# Designing a nanobody against the DNA translocase FtsK

The target is the DNA translocase FtsK from Aquabacterium, possibly a single domain of it.

Target sequence: MTHQDPQCPPVKAPATAHTGALLQRATIVVLAHRKASISLIQRHLRIGYSTALRLMDAMAHDNIVSRDIKDDGFRTILLSDSDQCDMVLKLQAERNDDSRDPSSSS

Starting nanobody, numbered sequentially rather than by an antibody scheme: EVQLVESGGGLVQAGGSLRLSCVASGIHRLINSNAWYRQPPGNERDWVATIYWSWMIIADSVKGRFTVSRDNAKNTLYLQMNSLEPEDTATYYCWDSNVPIWGQGTLVTVSS

Predicted complex (target, then binder):
Amino acid sequence: MTHQDPQCPPVKAPATAHTGALLQRATIVVLAHRKASISLIQRHLRIGYSTALRLMDAMAHDNIVSRDIKDDGFRTILLSDSDQCDMVLKLQAERNDDSRDPSSSS
Amino acid sequence: EVQLVESGGGLVQAGGSLRLSCVASGIHRLINSNAWYRQPPGNERDWVATIYWSWMIIADSVKGRFTVSRDNAKNTLYLQMNSLEPEDTATYYCWDSNVPIWGQGTLVTVSS
Repeated sequence: MTHQDPQCPPVKAPATAHTGALLQRATIVVLAHRKASISLIQRHLRIGYSTALRLMDAMAHDNIVSRDIKDDGFRTILLSDSDQCDMVLKLQAERNDDSRDPSSSS
Repeated sequence: EVQLVESGGGLVQAGGSLRLSCVASGIHRLINSNAWYRQPPGNERDWVATIYWSWMIIADSVKGRFTVSRDNAKNTLYLQMNSLEPEDTATYYCWDSNVPIWGQGTLVTVSS
């Protein structure tokens, strides 16, 4: 748990609250800390419980975390330790792609 | 009134290939996180593949045979299914985490 991980980049404070950006950041928080914790998501993203719960549910449906909740109250992260770090790095590199969300021309 | 519509299903011989497509109605965009599920007859819906930004995650049972992709210009999510086996017979569903919403499903039948 402690020192197995290569240098995962730190999670930066949230600037914008787009839904896609929140799911991306929630995933980074969960994987970088290796803990599928709603309270952890709330603290790092500075969001309410219901929003953090919806983000966790989305991660479960995308098979990032388990649908089942363990006896300790947490879901299992469904990626290997190395894949968790790799995904964090890839997601952080793609944060600016949120600016390519749907065209503002309506 | 977002709807996801899968297409490309049908009857195929074992060993064959199919490409499933999923499009969203109206102005909804398939971006960031999307997934494919399948429901074999008489069974529960099982996860098949996820595309998560540029990351692709495939269920172990189909790894090496199935791939997932998304064409942002066409607003279309794809599932390429190769080396199909009878056990792949199922209704395949598209999932969009952003709404959230399930597609209506497309039936794939793989015969021996």

All structures and binding effects here are model predictions, and experiments might show otherwise.

## Step 1: p.Asn34Arg + p.Ile57Met + p.Trp95Tyr

The combination p.Asn34Arg + p.Ile57Met + p.Trp95Tyr is expected to improve binding over the starting design. In CDR2, Ile57 only grazes the target's Ile64, Leu79 and Met87, whereas the longer, flexible Met57 settles against Ile64. In CDR3, Tyr95 keeps tryptophan's contact with target His61 but loses its hydrogen bond to Asp62. Arg34 in CDR1 makes no lasting contact.

Elsewhere, binder Tyr37 gains a hydrogen bond to target Arg67, and binder Tyr52 reaches target Leu23. Better nonpolar packing may explain the gain, though no single substitution can be credited. All three carry forward into the current lead.

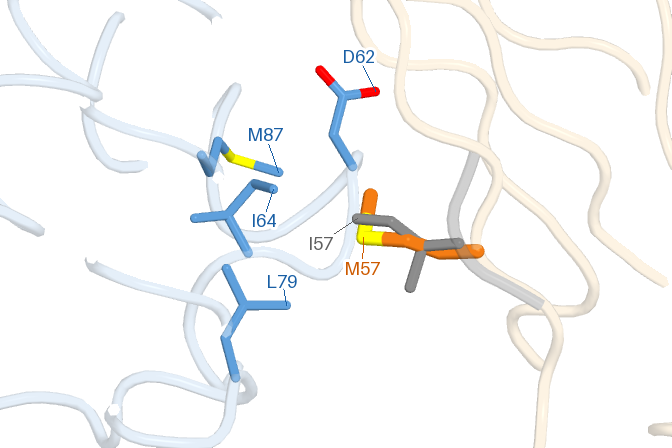
Binder p.Ile57Met beside target Asp62, Ile64, Leu79 and Met87, with the old side chain gray, the new one orange and target residues blue. The close-ups each come from a single predicted structure, whose polar contacts are dashed; the text counts only contacts that most of the models share.

## Step 2: p.Ile31Glu + p.Trp53Glu + p.Trp55Asp

For p.Ile31Glu + p.Trp53Glu + p.Trp55Asp, the prediction is that binding worsens greatly. The variant cannot be placed reliably, so its new contacts are unknown. In the current lead, Ile31 has no stable contact, Trp53 lies against target Leu23, Gln24, Leu91 and Glu94, and Trp55 covers target Asp83, Asp86, Met87 and Lys90. Removing both CDR2 rings sacrifices much surface, and Glu53 might also repel target Glu94. The set is discarded.

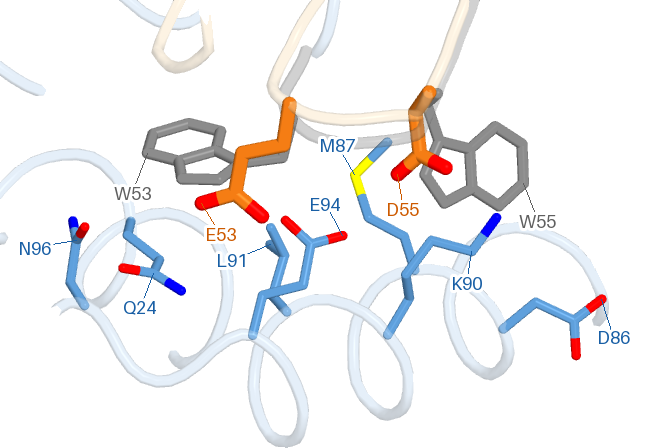
Binder p.Trp55Asp and p.Trp53Glu, laid onto the earlier pose, near target Gln24, Met87, Lys90, Leu91 and Glu94.

## Step 3: p.Ser33Lys + p.Trp53Phe + p.Tyr95Asp

With p.Ser33Lys + p.Trp53Phe + p.Tyr95Asp, the binder likely ranks far below the current lead. No dependable binding mode emerges. Phe53 remains aromatic but offers less surface to target Leu23 and Leu91. Lys33 replaces a small CDR1 residue that skims target Leu23 and Asp62, while Asp95 trades the ring against target His61 for a negative charge near Asp62. Any of these could hurt, and none is kept.

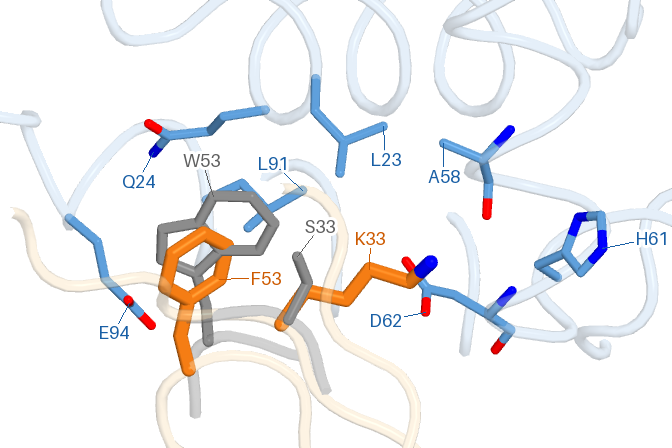
Binder p.Trp53Phe and p.Ser33Lys, laid onto the earlier pose, near target Leu23, Gln24, Asp62, Leu91 and Glu94.

## Step 4: p.Thr50Tyr + p.Trp55Lys + p.Tyr95Thr

The computed result for p.Thr50Tyr + p.Trp55Lys + p.Tyr95Thr is much weaker binding. The variant's position is uncertain. In the current lead, Thr50 of CDR2 rests against target Asp62 and hydrogen-bonds to its backbone, a close fit that a bulky tyrosine may disrupt. Lys55 brings positive charge toward target Lys90, and Thr95 shortens the side chain facing target His61. Their effects cannot be separated, and the lead stands.

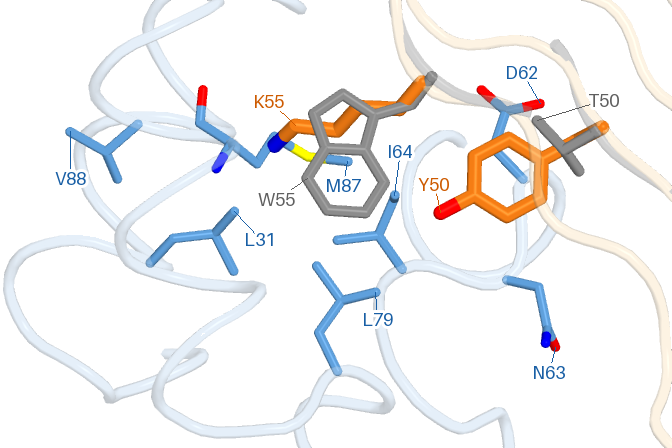
Binder p.Trp55Lys and p.Thr50Tyr, laid onto the earlier pose, near target Asp62, Asn63, Ile64 and Met87.

## Step 5: p.Ser33Pro + p.Tyr52Lys + p.Ser97Ala

The set p.Ser33Pro + p.Tyr52Lys + p.Ser97Ala is expected to weaken binding severely. No trustworthy complex is found. Tyr52 in CDR2 normally nestles among target Leu23, Thr27, Asp62, Ile64 and Met87 and hydrogen-bonds to Thr27; lysine probably suits this largely nonpolar site poorly. Ala97 lacks the hydroxyl that links Ser97 in CDR3 to target Asp62, and Pro33 could distort CDR1. None is retained.

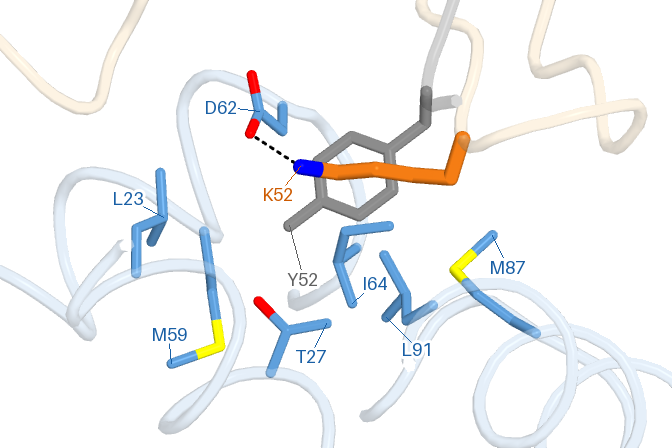
Binder p.Tyr52Lys among target Leu23, Thr27, Asp62, Ile64 and Met87.

## Step 6: p.Ser33Ala + p.Thr50Leu + p.Tyr52Phe

For p.Ser33Ala + p.Thr50Leu + p.Tyr52Phe, modelled binding deteriorates sharply. Each substitution removes a hydroxyl, and the variant has no convincing placement. Ser33 makes only slight contact, but Thr50 bonds to the backbone of target Asp62 and Tyr52 to target Thr27. Since Phe52 preserves the ring, the result suggests that nonpolar bulk alone is insufficient, although crowding by Leu50 is also possible. The lead is unchanged.

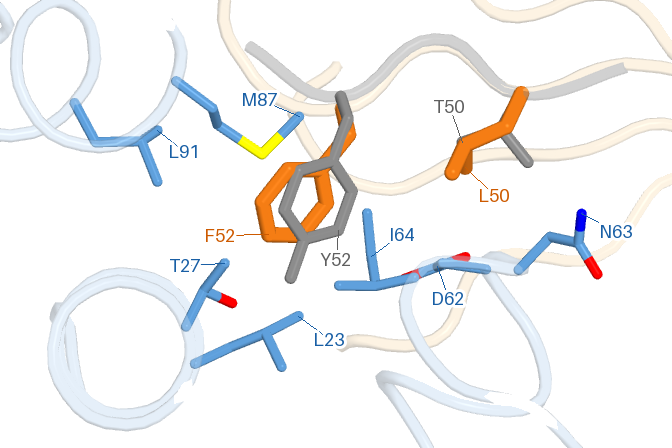
Binder p.Tyr52Phe and p.Thr50Leu, laid onto the earlier pose, near target Leu23, Thr27, Asp62 and Ile64.

## Step 7: p.Ala35Gln + p.Ser54Asn + p.Ser97Asn

With p.Ala35Gln + p.Ser54Asn + p.Ser97Asn, the binder likely falls far behind the current lead. Its orientation is unresolved. All three positions start small: Ala35 in CDR1 brushes target His61 and Asp62, Ser54 in CDR2 bonds to target Glu94 through side chain and backbone, and Ser97 touches target Ala58 while bonding to Asp62. Amides can also hydrogen-bond, but their extra length may spoil the geometry. The set is dropped.

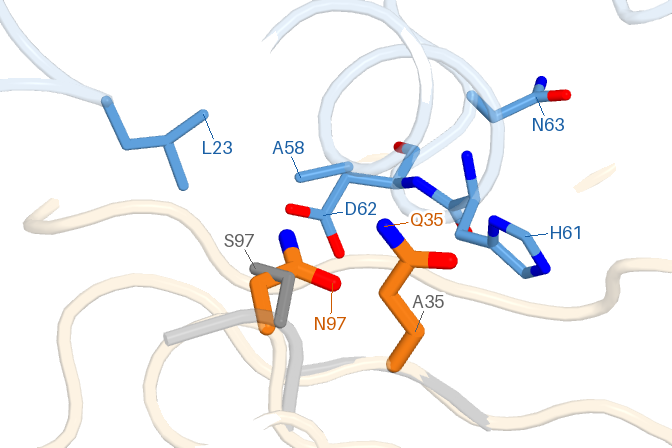
Binder p.Ser97Asn and p.Ala35Gln, laid onto the earlier pose, near target Ala58, His61 and Asp62.

## Step 8: p.Tyr52Lys + p.Ser54Asp + p.Ser97Ala

Calculations for p.Tyr52Lys + p.Ser54Asp + p.Ser97Ala give far weaker binding. Again no reliable complex forms. Lys52 and Ala97 recur without Pro33, so proline is not needed for such a loss. Together they remove the hydroxyls serving target Thr27 and Asp62, while Asp54 replaces a hydrogen-bond donor to target Glu94 with a potentially repelling charge. Nothing carries forward.

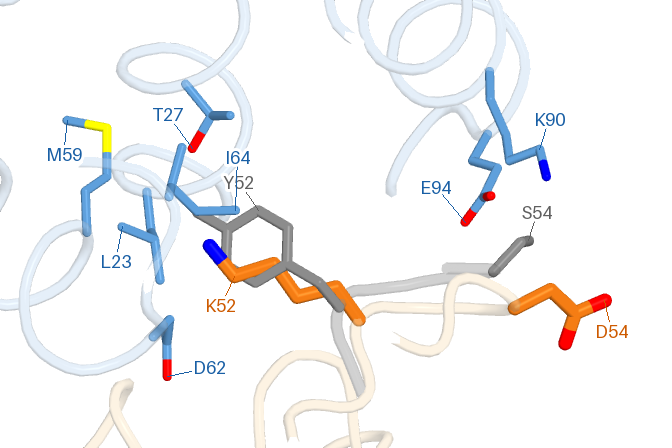
Binder p.Tyr52Lys and p.Ser54Asp, laid onto the earlier pose, near target Thr27, Asp62, Ile64, Lys90 and Glu94.

## Step 9: p.Asn32Ser + p.Tyr95Thr + p.Asn98Ile

The combination p.Asn32Ser + p.Tyr95Thr + p.Asn98Ile is expected to leave binding about as it is. In CDR3, Asn98 only skims target Leu23, whereas nonpolar Ile98 sits against Thr19, Gly20 and Leu23. Thr95 keeps contact with target His61 and adds a hydrogen bond to it, and binder Ser97 now touches His61 too. Ser32 in CDR1 lightly meets target Asp98, where Asn32 had no lasting contact.

The contacts do not explain why these additions bring no gain. Position 95 apparently needs no ring, which shifts suspicion in step 4 toward Tyr50 and Lys55. The current lead stays.

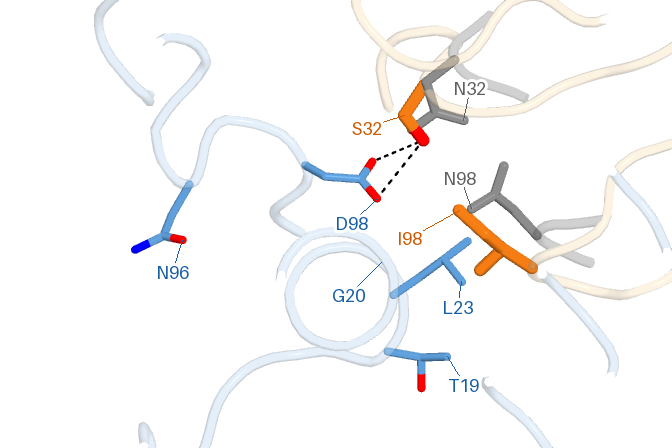
Binder p.Asn98Ile and p.Asn32Ser near target Thr19, Gly20, Leu23 and Asp98.

## Step 10: p.Thr50Ile + p.Ser54Asn + p.Tyr95Lys

For p.Thr50Ile + p.Ser54Asn + p.Tyr95Lys, predicted binding drops steeply. The variant lacks a credible placement. Ile50 is branched like threonine but has no hydroxyl for the backbone of target Asp62. Asn54 alters the side chain bonded to target Glu94, and Lys95 brings a charge to target His61. The lost hydroxyl is a plausible cause, though not an isolated one. The set is rejected.

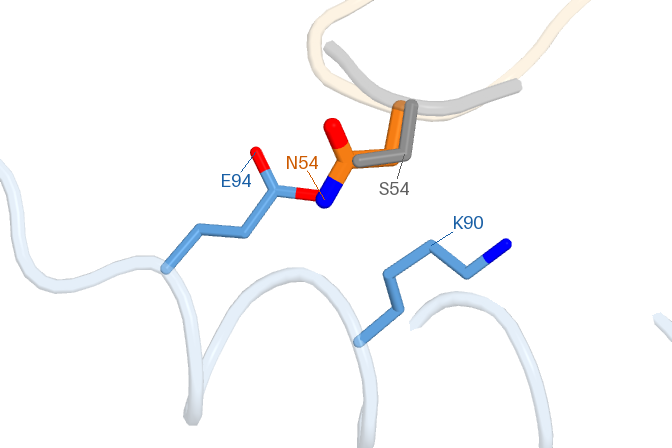
Binder p.Ser54Asn, laid onto the earlier pose, beside target Lys90 and Glu94.

## Step 11: p.Ala35Leu + p.Ser54Thr + p.Tyr95His

With p.Ala35Leu + p.Ser54Thr + p.Tyr95His, the binder likely ranks far beneath the current lead. It cannot be positioned with confidence. Thr54 retains a hydroxyl that could serve target Glu94, and His95 retains a ring for target His61, so the old contacts offer no obvious explanation. Leu35 may be too large for the space beside target His61 and Asp62. None is adopted.

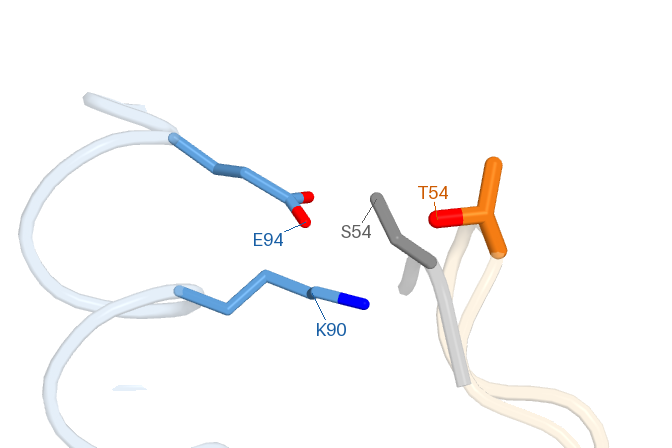
Binder p.Ser54Thr, laid onto the earlier pose, beside target Lys90 and Glu94.

## Step 12: p.Thr50Lys + p.Trp55Arg + p.Ser97Thr

The computed effect of p.Thr50Lys + p.Trp55Arg + p.Ser97Thr is a large loss of binding. No secure arrangement appears. Positive charges might seem suited to target Asp62, Asp83 and Asp86. However, Lys50 may be too long to reproduce threonine's backbone bond, and Arg55 would also face target Lys90. Thr97 adds a methyl group close to target Ala58 and Asp62. The lead remains.

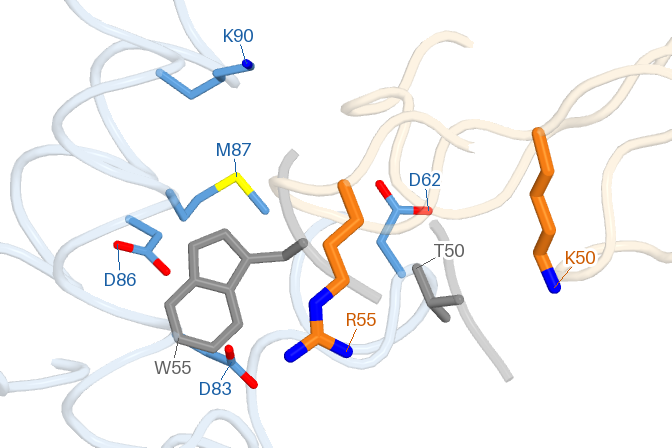
Binder p.Trp55Arg and p.Thr50Lys near target Asp62, Asp83, Asp86, Met87 and Lys90.

## Step 13: p.Ser33Asn + p.Thr50Asp + p.Trp53Asn

The set p.Ser33Asn + p.Thr50Asp + p.Trp53Asn is expected to weaken binding drastically. The new contacts cannot be established. Asp50 would set one carboxylate beside another, that of target Asp62, and Asn33 enlarges a residue near the same spot. Small, polar Asn53 probably cannot cover target Leu23 and Leu91 as tryptophan does. All three are discarded.

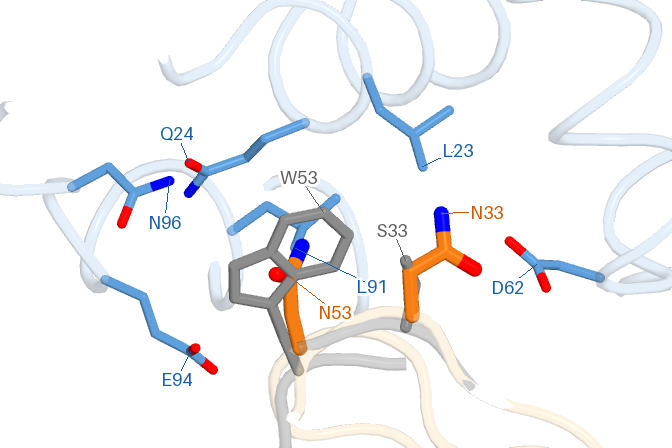
Binder p.Trp53Asn and p.Ser33Asn, laid onto the earlier pose, near target Leu23, Gln24, Asp62, Leu91 and Glu94.

## Step 14: p.Thr50Arg + p.Ser54Arg + p.Asn98Tyr

For p.Thr50Arg + p.Ser54Arg + p.Asn98Tyr, binding is predicted to be far poorer. No well-defined complex results. The arginines complement target Asp62 and Glu94 in charge, but replace short hydrogen-bonding residues, so fit may matter more than charge here. Tyr98 adds a large ring near target Leu23, with unknown effect. The lead is kept.

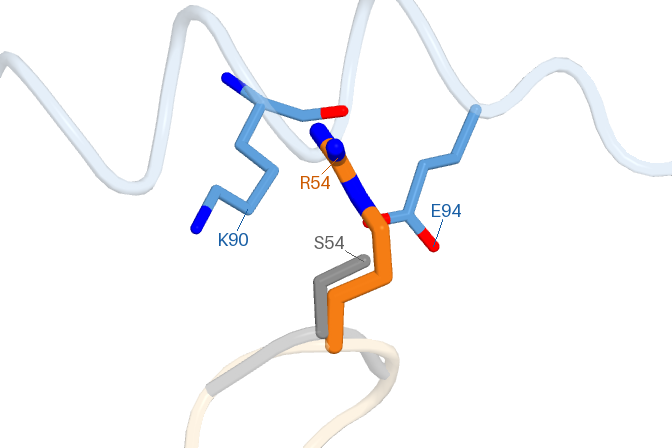
Binder p.Ser54Arg, laid onto the earlier pose, beside target Lys90 and Glu94.

## Step 15: p.Ser33Arg + p.Ser54Tyr + p.Ser97Ile

With p.Ser33Arg + p.Ser54Tyr + p.Ser97Ile, the binder likely trails the current lead by a wide margin. Its placement is doubtful. Three serines give way to much larger residues: Arg33 near target Leu23 and Asp62, Tyr54 at target Glu94, and Ile97, whose side chain cannot hydrogen-bond to target Asp62. Crowding and lost polar contacts are both plausible. The set goes no further.

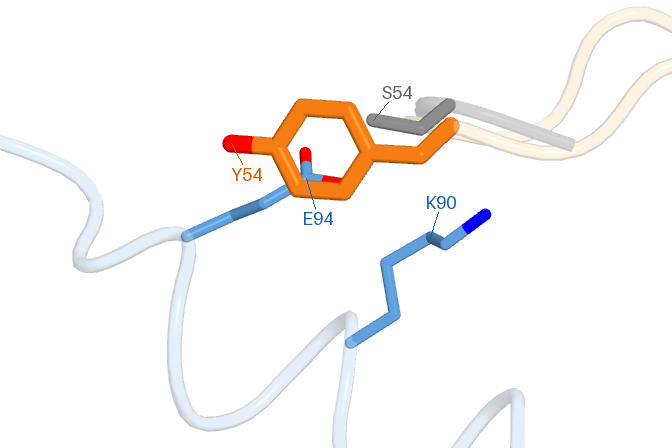
Binder p.Ser54Tyr, laid onto the earlier pose, beside target Lys90 and Glu94.

## Step 16: p.Trp55Asp + p.Tyr95Phe + p.Asn98Leu

Calculations for p.Trp55Asp + p.Tyr95Phe + p.Asn98Leu give tighter binding. Asp55 gives up tryptophan's contacts with target Asp83 and Asp86, keeps Met87 and forms a salt bridge with Lys90. Phe95 still rests against target His61. Leu98 lies against target Thr19 and Leu23, where Asn98 scarcely reached Leu23.

The salt bridge and nonpolar packing may both help, but neither is isolated. Asp55 also appeared in step 2, so that loss probably involved its companions, especially Glu53. All three substitutions carry forward.

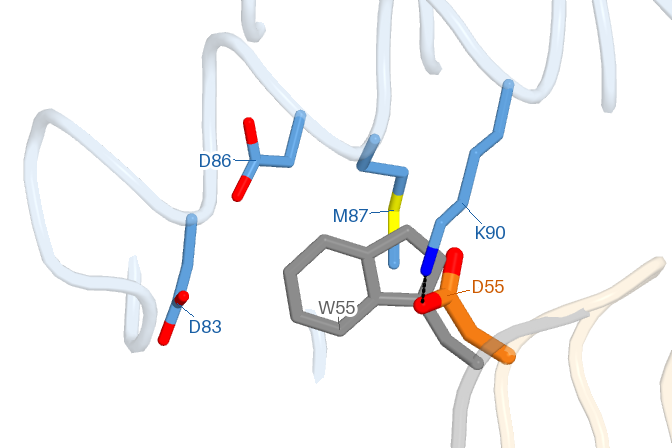
Binder p.Trp55Asp beside target Asp83, Asp86, Met87 and Lys90.

## The final design

The best design overall comes from step 16 and carries p.Asn34Arg + p.Trp55Asp + p.Ile57Met + p.Trp95Phe + p.Asn98Leu relative to the start. It is predicted to bind far better than the starting nanobody, with a confidently modelled interface.

Final sequence: EVQLVESGGGLVQAGGSLRLSCVASGIHRLINSRAWYRQPPGNERDWVATIYWSDMMIADSVKGRFTVSRDNAKNTLYLQMNSLEPEDTATYYCFDSLVPIWGQGTLVTVSS

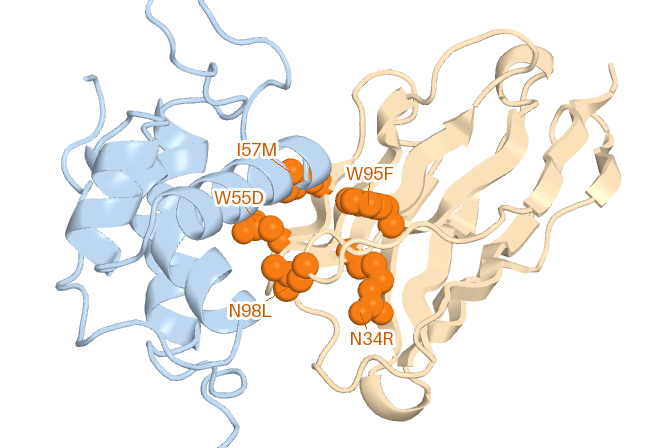
The final complex, with the target pale blue, the binder pale orange and side chains that differ from the start as orange spheres.

## What this target wants from a binder

The predictions favor a core of binder Thr50, Tyr52, Trp53 and Ser97. Small hydroxyl residues at 50 and 97 bond to the backbone and side chain, respectively, of helical target Asp62. Tyr52 combines a ring among nonpolar residues with a hydroxyl for target Thr27, and Trp53 spans target Leu23 and Leu91. In the framework, Tyr37 bonds to the backbone of target His61, and Trp47 meets the target loop at Asn63.

Around this core, the predictions favor aspartate at binder position 55 for target Lys90, methionine at 57 for Ile64, and leucine at 98 for Thr19 and Leu23. Position 95 accepts an aromatic ring or threonine against target His61.

The predictions disfavor replacing the core, enlarging binder Ala35, changing Ser33 or Ser54, and placing charge at 95 or positive charge at 55. Ser54's bonds to target Glu94 are absent from the final model, however, so its role is uncertain. Because substitutions always came in groups, these preferences are inferences rather than tests of single residues.